Designing an antibody against an EF-Tu-like domain

The surface this antibody covers is made mostly of strands and their connecting loops, with hydrophobic side chains lying among several arginines and a glutamate. It belongs to a translation elongation factor EFTu-like domain-containing protein from Virgisporangium.

Target sequence: MRGDHAAIVVGVGLFKRRSQELFSIPEPAAPQSAGFRLVVSDVFVIAQRGTVVTGTVEAGVLAMGARVTIERAGRPPLTAEVAAIEMVRRTVRSAAAGDSIGLLFKGLARGEVTAGDVVRT

Starting antibody Fv: VH: QVQLQQSGPELVRPGVSVKISCKGSGHTFTDYSMHWVRQSHVKSLEWIGVIYPDDDDTNYNQRFKGKATMTVDKSSSTAYLELARLTSEDSAIYYCSRPVSGLTYDLDYWGQGTTLTVSS VL: DIMLTQSPLSLPVSLGDQASISCRSSQGLLSDDGNNDLEWYLQKPGQSPKLLIYKASNRDSGVPDRFSGSGSGTDFILKISRVEAEDLGVYYCFQNVQGPFTFGGGTKLEIK

Every structure here is computed, and every statement about binding is inferred from those structures rather than measured. Antibody residues are marked HC (heavy chain) or LC (light chain) and numbered sequentially along each chain; unmarked residues belong to the target. Each candidate is made from, and compared with, the parent sequence, meaning the best design so far.

LC Asp33, in CDR-L1, rests against the target's Phe44. What happens with lysine in its place?

Prediction: The candidate binds more tightly and becomes the parent sequence. The pose shifts, and the lysine still lies against Phe44. Its longer hydrocarbon stem may suit an aromatic ring better than a carboxylate does, though the contacts alone do not explain the gain.

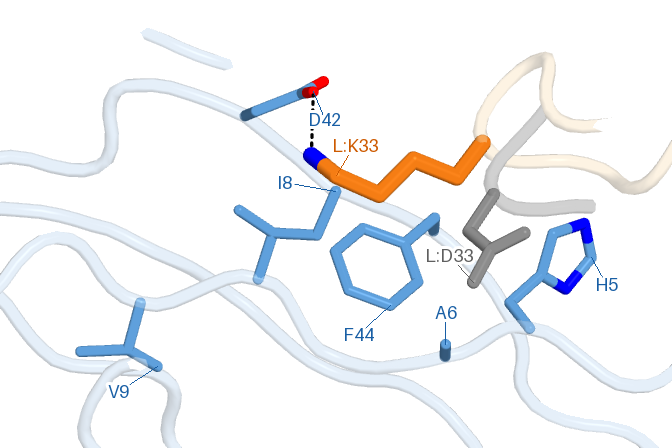
Lysine (orange) in place of LC Asp33 (gray), with target residues including Asp42 and Phe44 in blue. In every panel, a dashed line is a polar contact in that particular model; the text counts only contacts that most of the models share.

Nearby, LC Ser31 makes no lasting contact with the target. How does phenylalanine fare in its place?

Prediction: This is a far poorer binder, with no reliable docked arrangement. A large ring may crowd the loop or the neighboring target surface.

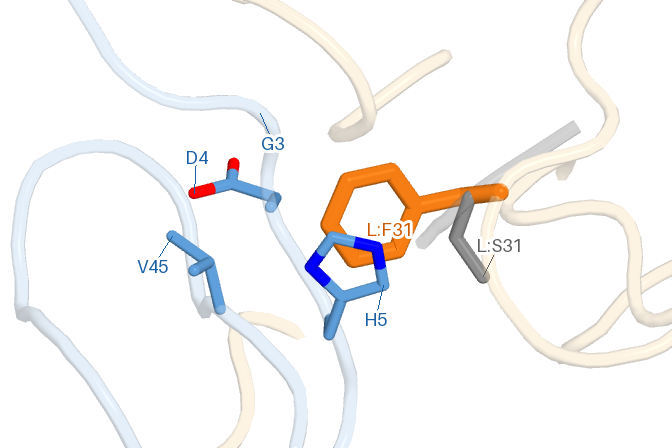
Phenylalanine in place of LC Ser31, overlaid on the parent's pose near Asp4, His5 and Val45.

HC Tyr32, in CDR-H1, leans on Thr91, while LC Asn35 has no regular partner on the target. What about leucine in place of HC Tyr32 and arginine in place of LC Asn35?

Prediction: Binding is much weaker, and the model cannot place the antibody with confidence. Either the lost ring or the added bulk and charge could be responsible.

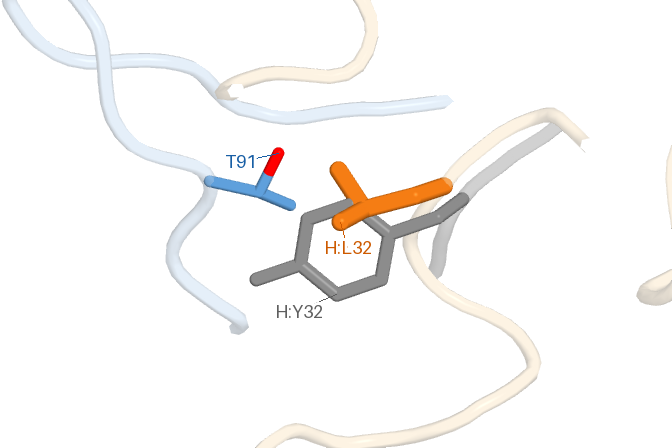
Leucine in place of HC Tyr32, beside Thr91.

HC Asn59, in CDR-H2, touches Gln48, and HC Val100, in CDR-H3, touches Arg89. What follows from threonine in place of HC Asn59 and aspartate in place of HC Val100?

Prediction: The pair makes a far poorer binder, without a dependable pose. Aspartate beside an arginine looks attractive, but charge cannot be assumed to replace nonpolar packing. The threonine may equally be at fault.

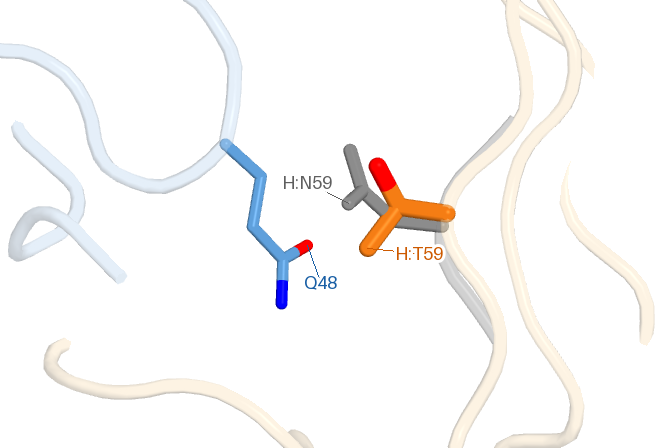
Threonine in place of HC Asn59, overlaid on the parent's pose near Gln48.

Back at LC Ser31, which has no steady target contact, what does histidine do in its place?

Prediction: It too binds much more weakly, and no clear pose emerges. With both a polar and a nonpolar ring disfavored, size seems the likelier problem.

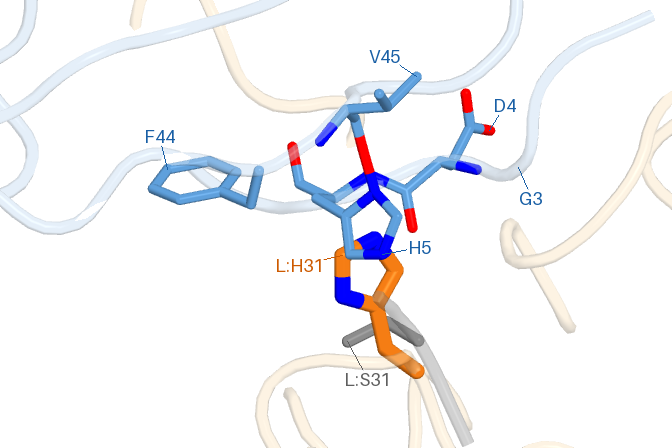
Histidine in place of LC Ser31, overlaid on the parent's pose near His5, Phe44 and Val45.

HC Asp31 touches Thr91 and forms a salt bridge with Arg93, while HC Thr104 only grazes Glu86. Suppose we put glutamate in place of HC Asp31 and isoleucine in place of HC Thr104?

Prediction: The result is a much poorer binder whose placement is uncertain. Glutamate keeps the charge, so its extra reach or the larger, nonpolar isoleucine may be the trouble.

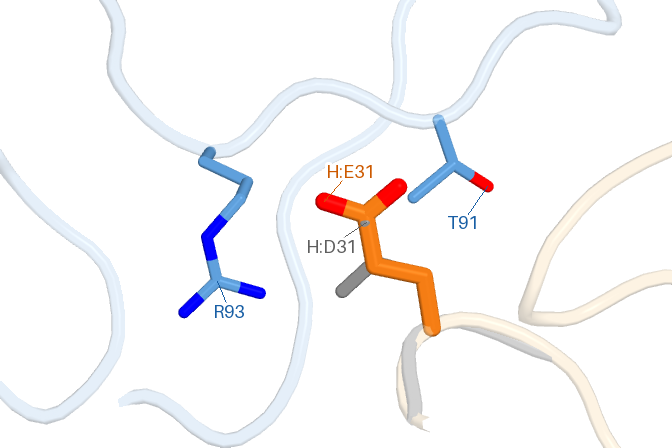
Glutamate in place of HC Asp31, overlaid on the parent's pose near Thr91 and Arg93.

HC Tyr105, in CDR-H3, lies against Ile46 and hydrogen-bonds to the backbone of Ala47. How does arginine do in its place?

Prediction: Binding weakens sharply, with no trustworthy pose. Arginine can donate hydrogen bonds, but a flexible, charged chain is probably a poor stand-in for a ring against Ile46.

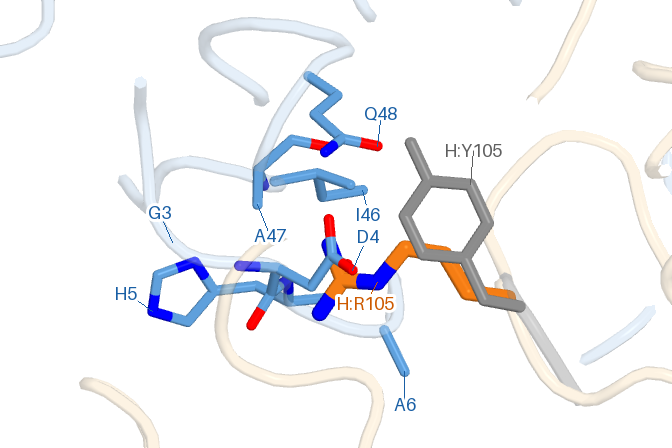
Arginine in place of HC Tyr105, overlaid on the parent's pose near Ile46, Ala47 and Gln48.

Now take leucine in place of that same HC Tyr105, with serine in place of LC Gly99, a CDR-L3 residue that brushes Met1 and Gln48. Where does this leave us?

Prediction: The candidate binds more weakly. The pose moves, and neither new residue keeps a steady target contact. Leucine lacks the tyrosine's reach and hydroxyl, which may explain the loss, although the serine could contribute.

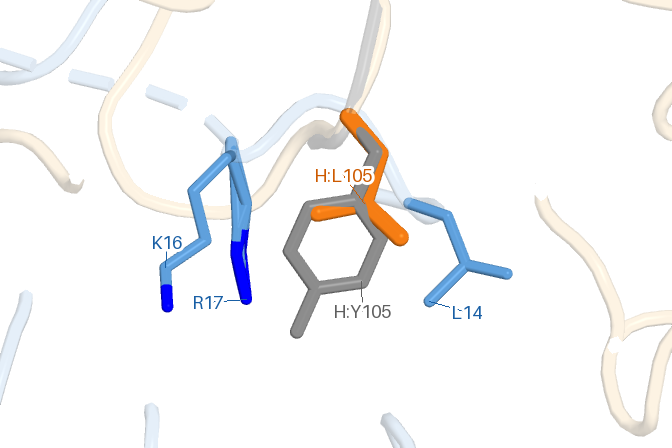
Leucine in place of HC Tyr105, with the parent overlaid on the candidate's pose, and Leu14, Lys16 and Arg17 drawn.

LC Lys33 sits against Phe44, and LC Asp37 has no consistent target contact. What comes of threonine in place of LC Lys33 and tyrosine in place of LC Asp37?

Prediction: This binder is far poorer, and its docking is unresolved. Threonine may be too short to cover Phe44, or the tyrosine may disturb CDR-L1.

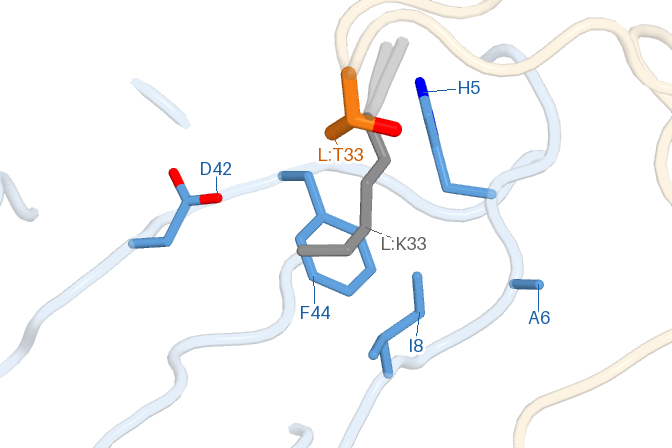
Threonine in place of LC Lys33, overlaid on the parent's pose near Asp42 and Phe44.

HC Ser101 hydrogen-bonds to Glu86 and nestles against Arg89 and Arg90. What is the effect of arginine in its place?

Prediction: The antibody binds much more weakly and finds no convincing pose. Although arginine could pair with Glu86, it would bring bulk and positive charge next to the target's own arginines, which probably outweighs that attraction.

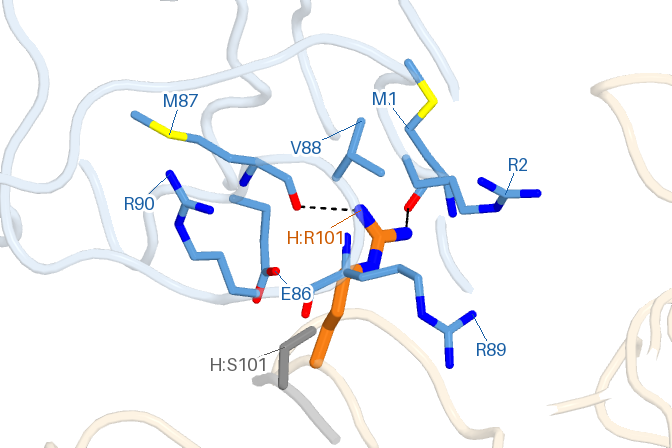
Arginine in place of HC Ser101, with Glu86, Arg89 and Arg90.

The backbone of HC Gly102 hydrogen-bonds to Glu86 and Thr91. HC Leu103 contacts Ile46, Ala84, Glu86 and Leu104, and its backbone also bonds to Glu86. What about serine in place of HC Gly102 and isoleucine in place of HC Leu103?

Prediction: Together they make a better binder, the new parent sequence. In a shifted pose, the serine keeps glycine's backbone bonds, touches Thr91, and bonds to Arg49 through both backbone and side chain. The isoleucine retains only its packing with Glu86 and Leu104, and HC Asp31 loses its touch on Thr91. The new bonds to Arg49 plausibly help, but neither substitution is tested alone.

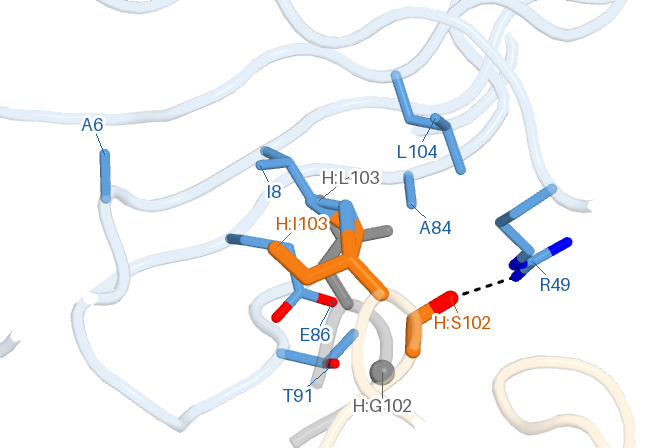
Serine in place of HC Gly102 and isoleucine in place of HC Leu103, with Arg49, Glu86, Thr91 and Leu104.

HC Ser102 now bonds with Arg49, Glu86 and Thr91. How does phenylalanine fare in its place?

Prediction: Binding is far weaker, and the complex cannot be modelled confidently. The ring removes the hydroxyl and is probably too large for a spot where the backbone approaches the target so closely.

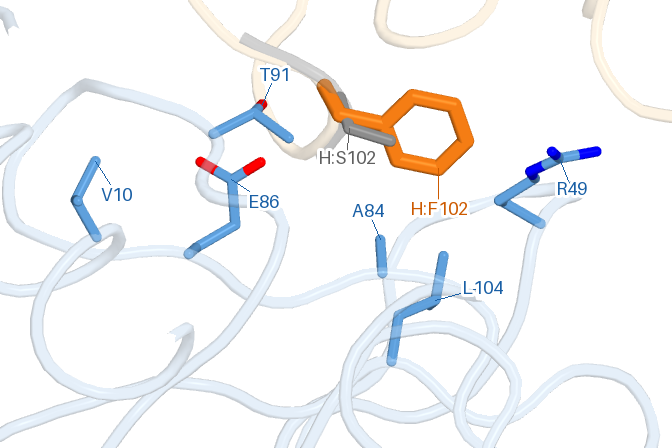
Phenylalanine in place of HC Ser102, with Arg49, Glu86 and Thr91.

HC Asn59 touches Gln48, and HC Ile103 lies against Glu86 and Leu104. What happens with histidine in place of HC Asn59 and leucine in place of HC Ile103?

Prediction: Binding is about the same, so the parent sequence stays. Histidine hydrogen-bonds to the side chain and backbone of Gln48, while leucine adds Ile46, Val52, Ala84 and a backbone bond to Glu86. However, HC Asp54 loses its salt bridge with Lys106, HC Val100 leaves Arg89, and HC Ser102 loses its backbone bond to Glu86. Gains and losses appear to cancel.

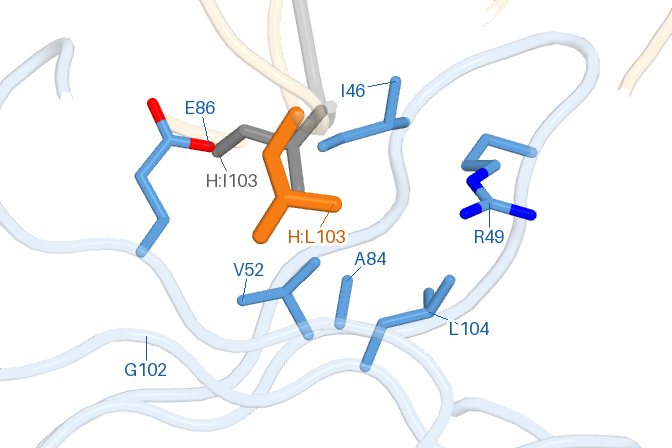
Leucine in place of HC Ile103, with Ile46, Val52, Ala84, Glu86 and Leu104.

Consider glutamine in place of HC Ser102, the partner of Arg49, Glu86 and Thr91, with tyrosine in place of HC Thr104, which now has no steady contact. What do we get?

Prediction: We get a much poorer binder with no settled pose. Glutamine is polar but long, so, as with phenylalanine, space may be limiting at HC position 102. The tyrosine could also crowd the loop.

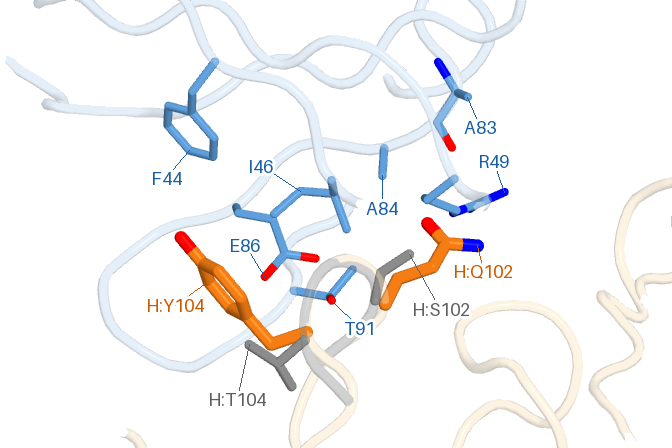
Glutamine in place of HC Ser102 and tyrosine in place of HC Thr104, with Arg49, Glu86 and Thr91.

HC Asp106 forms a salt bridge with Arg89, and LC Gly99 just reaches Gln48. What follows from glutamate in place of HC Asp106 and proline in place of LC Gly99?

Prediction: This candidate binds more tightly and takes over as the parent sequence. Glutamate keeps the salt bridge, proline lightly touches Ala47 and Gln48, and as the pose shifts HC Asn59 gains a hydrogen bond to Gln48. A longer acid or a stiffer CDR-L3 may improve the fit; their contributions cannot be separated.

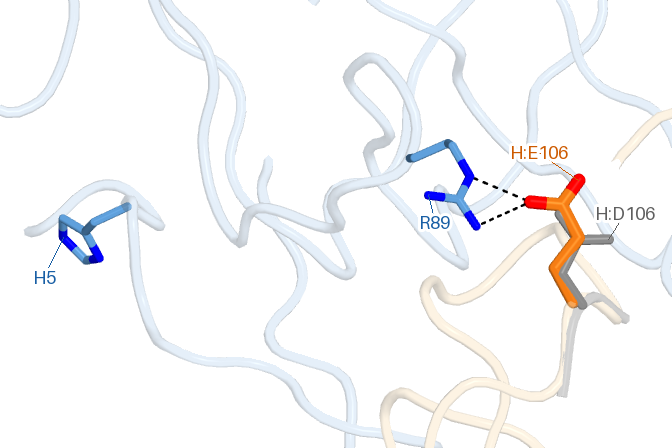
Glutamate in place of HC Asp106, with His5 and Arg89.

HC Asp31 pairs with Arg93, and HC Val100 rests on Arg89. What about leucine in place of HC Asp31 and phenylalanine in place of HC Val100?

Prediction: Binding falls steeply, leaving no credible pose. Leucine cannot form the salt bridge, and phenylalanine may overfill valine's space; either could account for it.

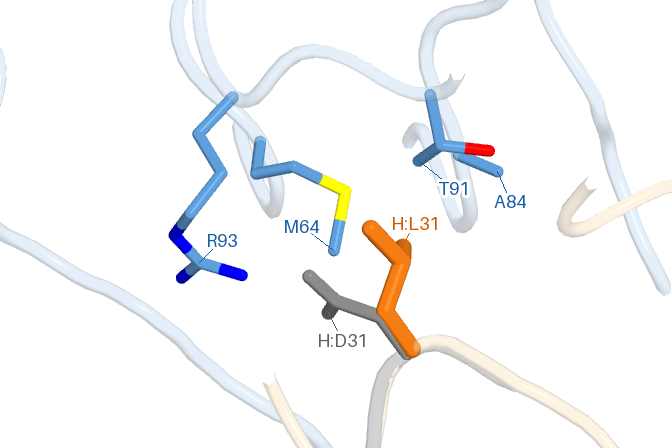
Leucine in place of HC Asp31, overlaid on the parent's pose near Thr91 and Arg93.

The best design overall carries LC Lys33, LC Pro99, HC Ser102, HC Ile103 and HC Glu106. It is predicted to bind far more tightly than the starting antibody, with a confidently modelled interface.

Final sequence: VH: QVQLQQSGPELVRPGVSVKISCKGSGHTFTDYSMHWVRQSHVKSLEWIGVIYPDDDDTNYNQRFKGKATMTVDKSSSTAYLELARLTSEDSAIYYCSRPVSSITYELDYWGQGTTLTVSS VL: DIMLTQSPLSLPVSLGDQASISCRSSQGLLSDKGNNDLEWYLQKPGQSPKLLIYKASNRDSGVPDRFSGSGSGTDFILKISRVEAEDLGVYYCFQNVQPPFTFGGGTKLEIK

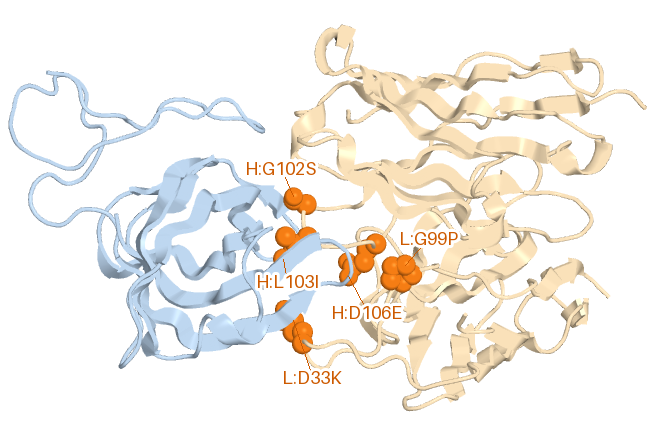
The final complex, with the target pale blue, the antibody pale orange and side chains that differ from the start as orange spheres.

What, then, does this target want? The predictions favor a close-fitting CDR-H3, with small serines at HC 101 and 102 bonding among Glu86, Arg49 and Thr91. They favor isoleucine or leucine at HC 103 against Ile46, Val52 and Leu104, and tyrosine at HC 105 to cover Ile46 and reach the Ala47 backbone. Lysine at LC 33 suits Phe44, and hydrogen-bonding HC Tyr52 and HC Asn59 meet Gln48.

Around this center, the favored design answers the target's positive charges with acids: HC Glu106 and LC Asp60 for Arg89, HC Asp31 for Arg93, HC Asp54 and HC Asp55 for Lys106, and LC Asp32 for Arg110. Several of these are never varied, so their value is inferred from contacts alone.

The predictions argue against rings at LC 31, bulk at HC 102, and arginine at HC 101 or 105. Substitutions at HC 31, 32, 100 and 104 also merit caution, though they are tried only in pairs.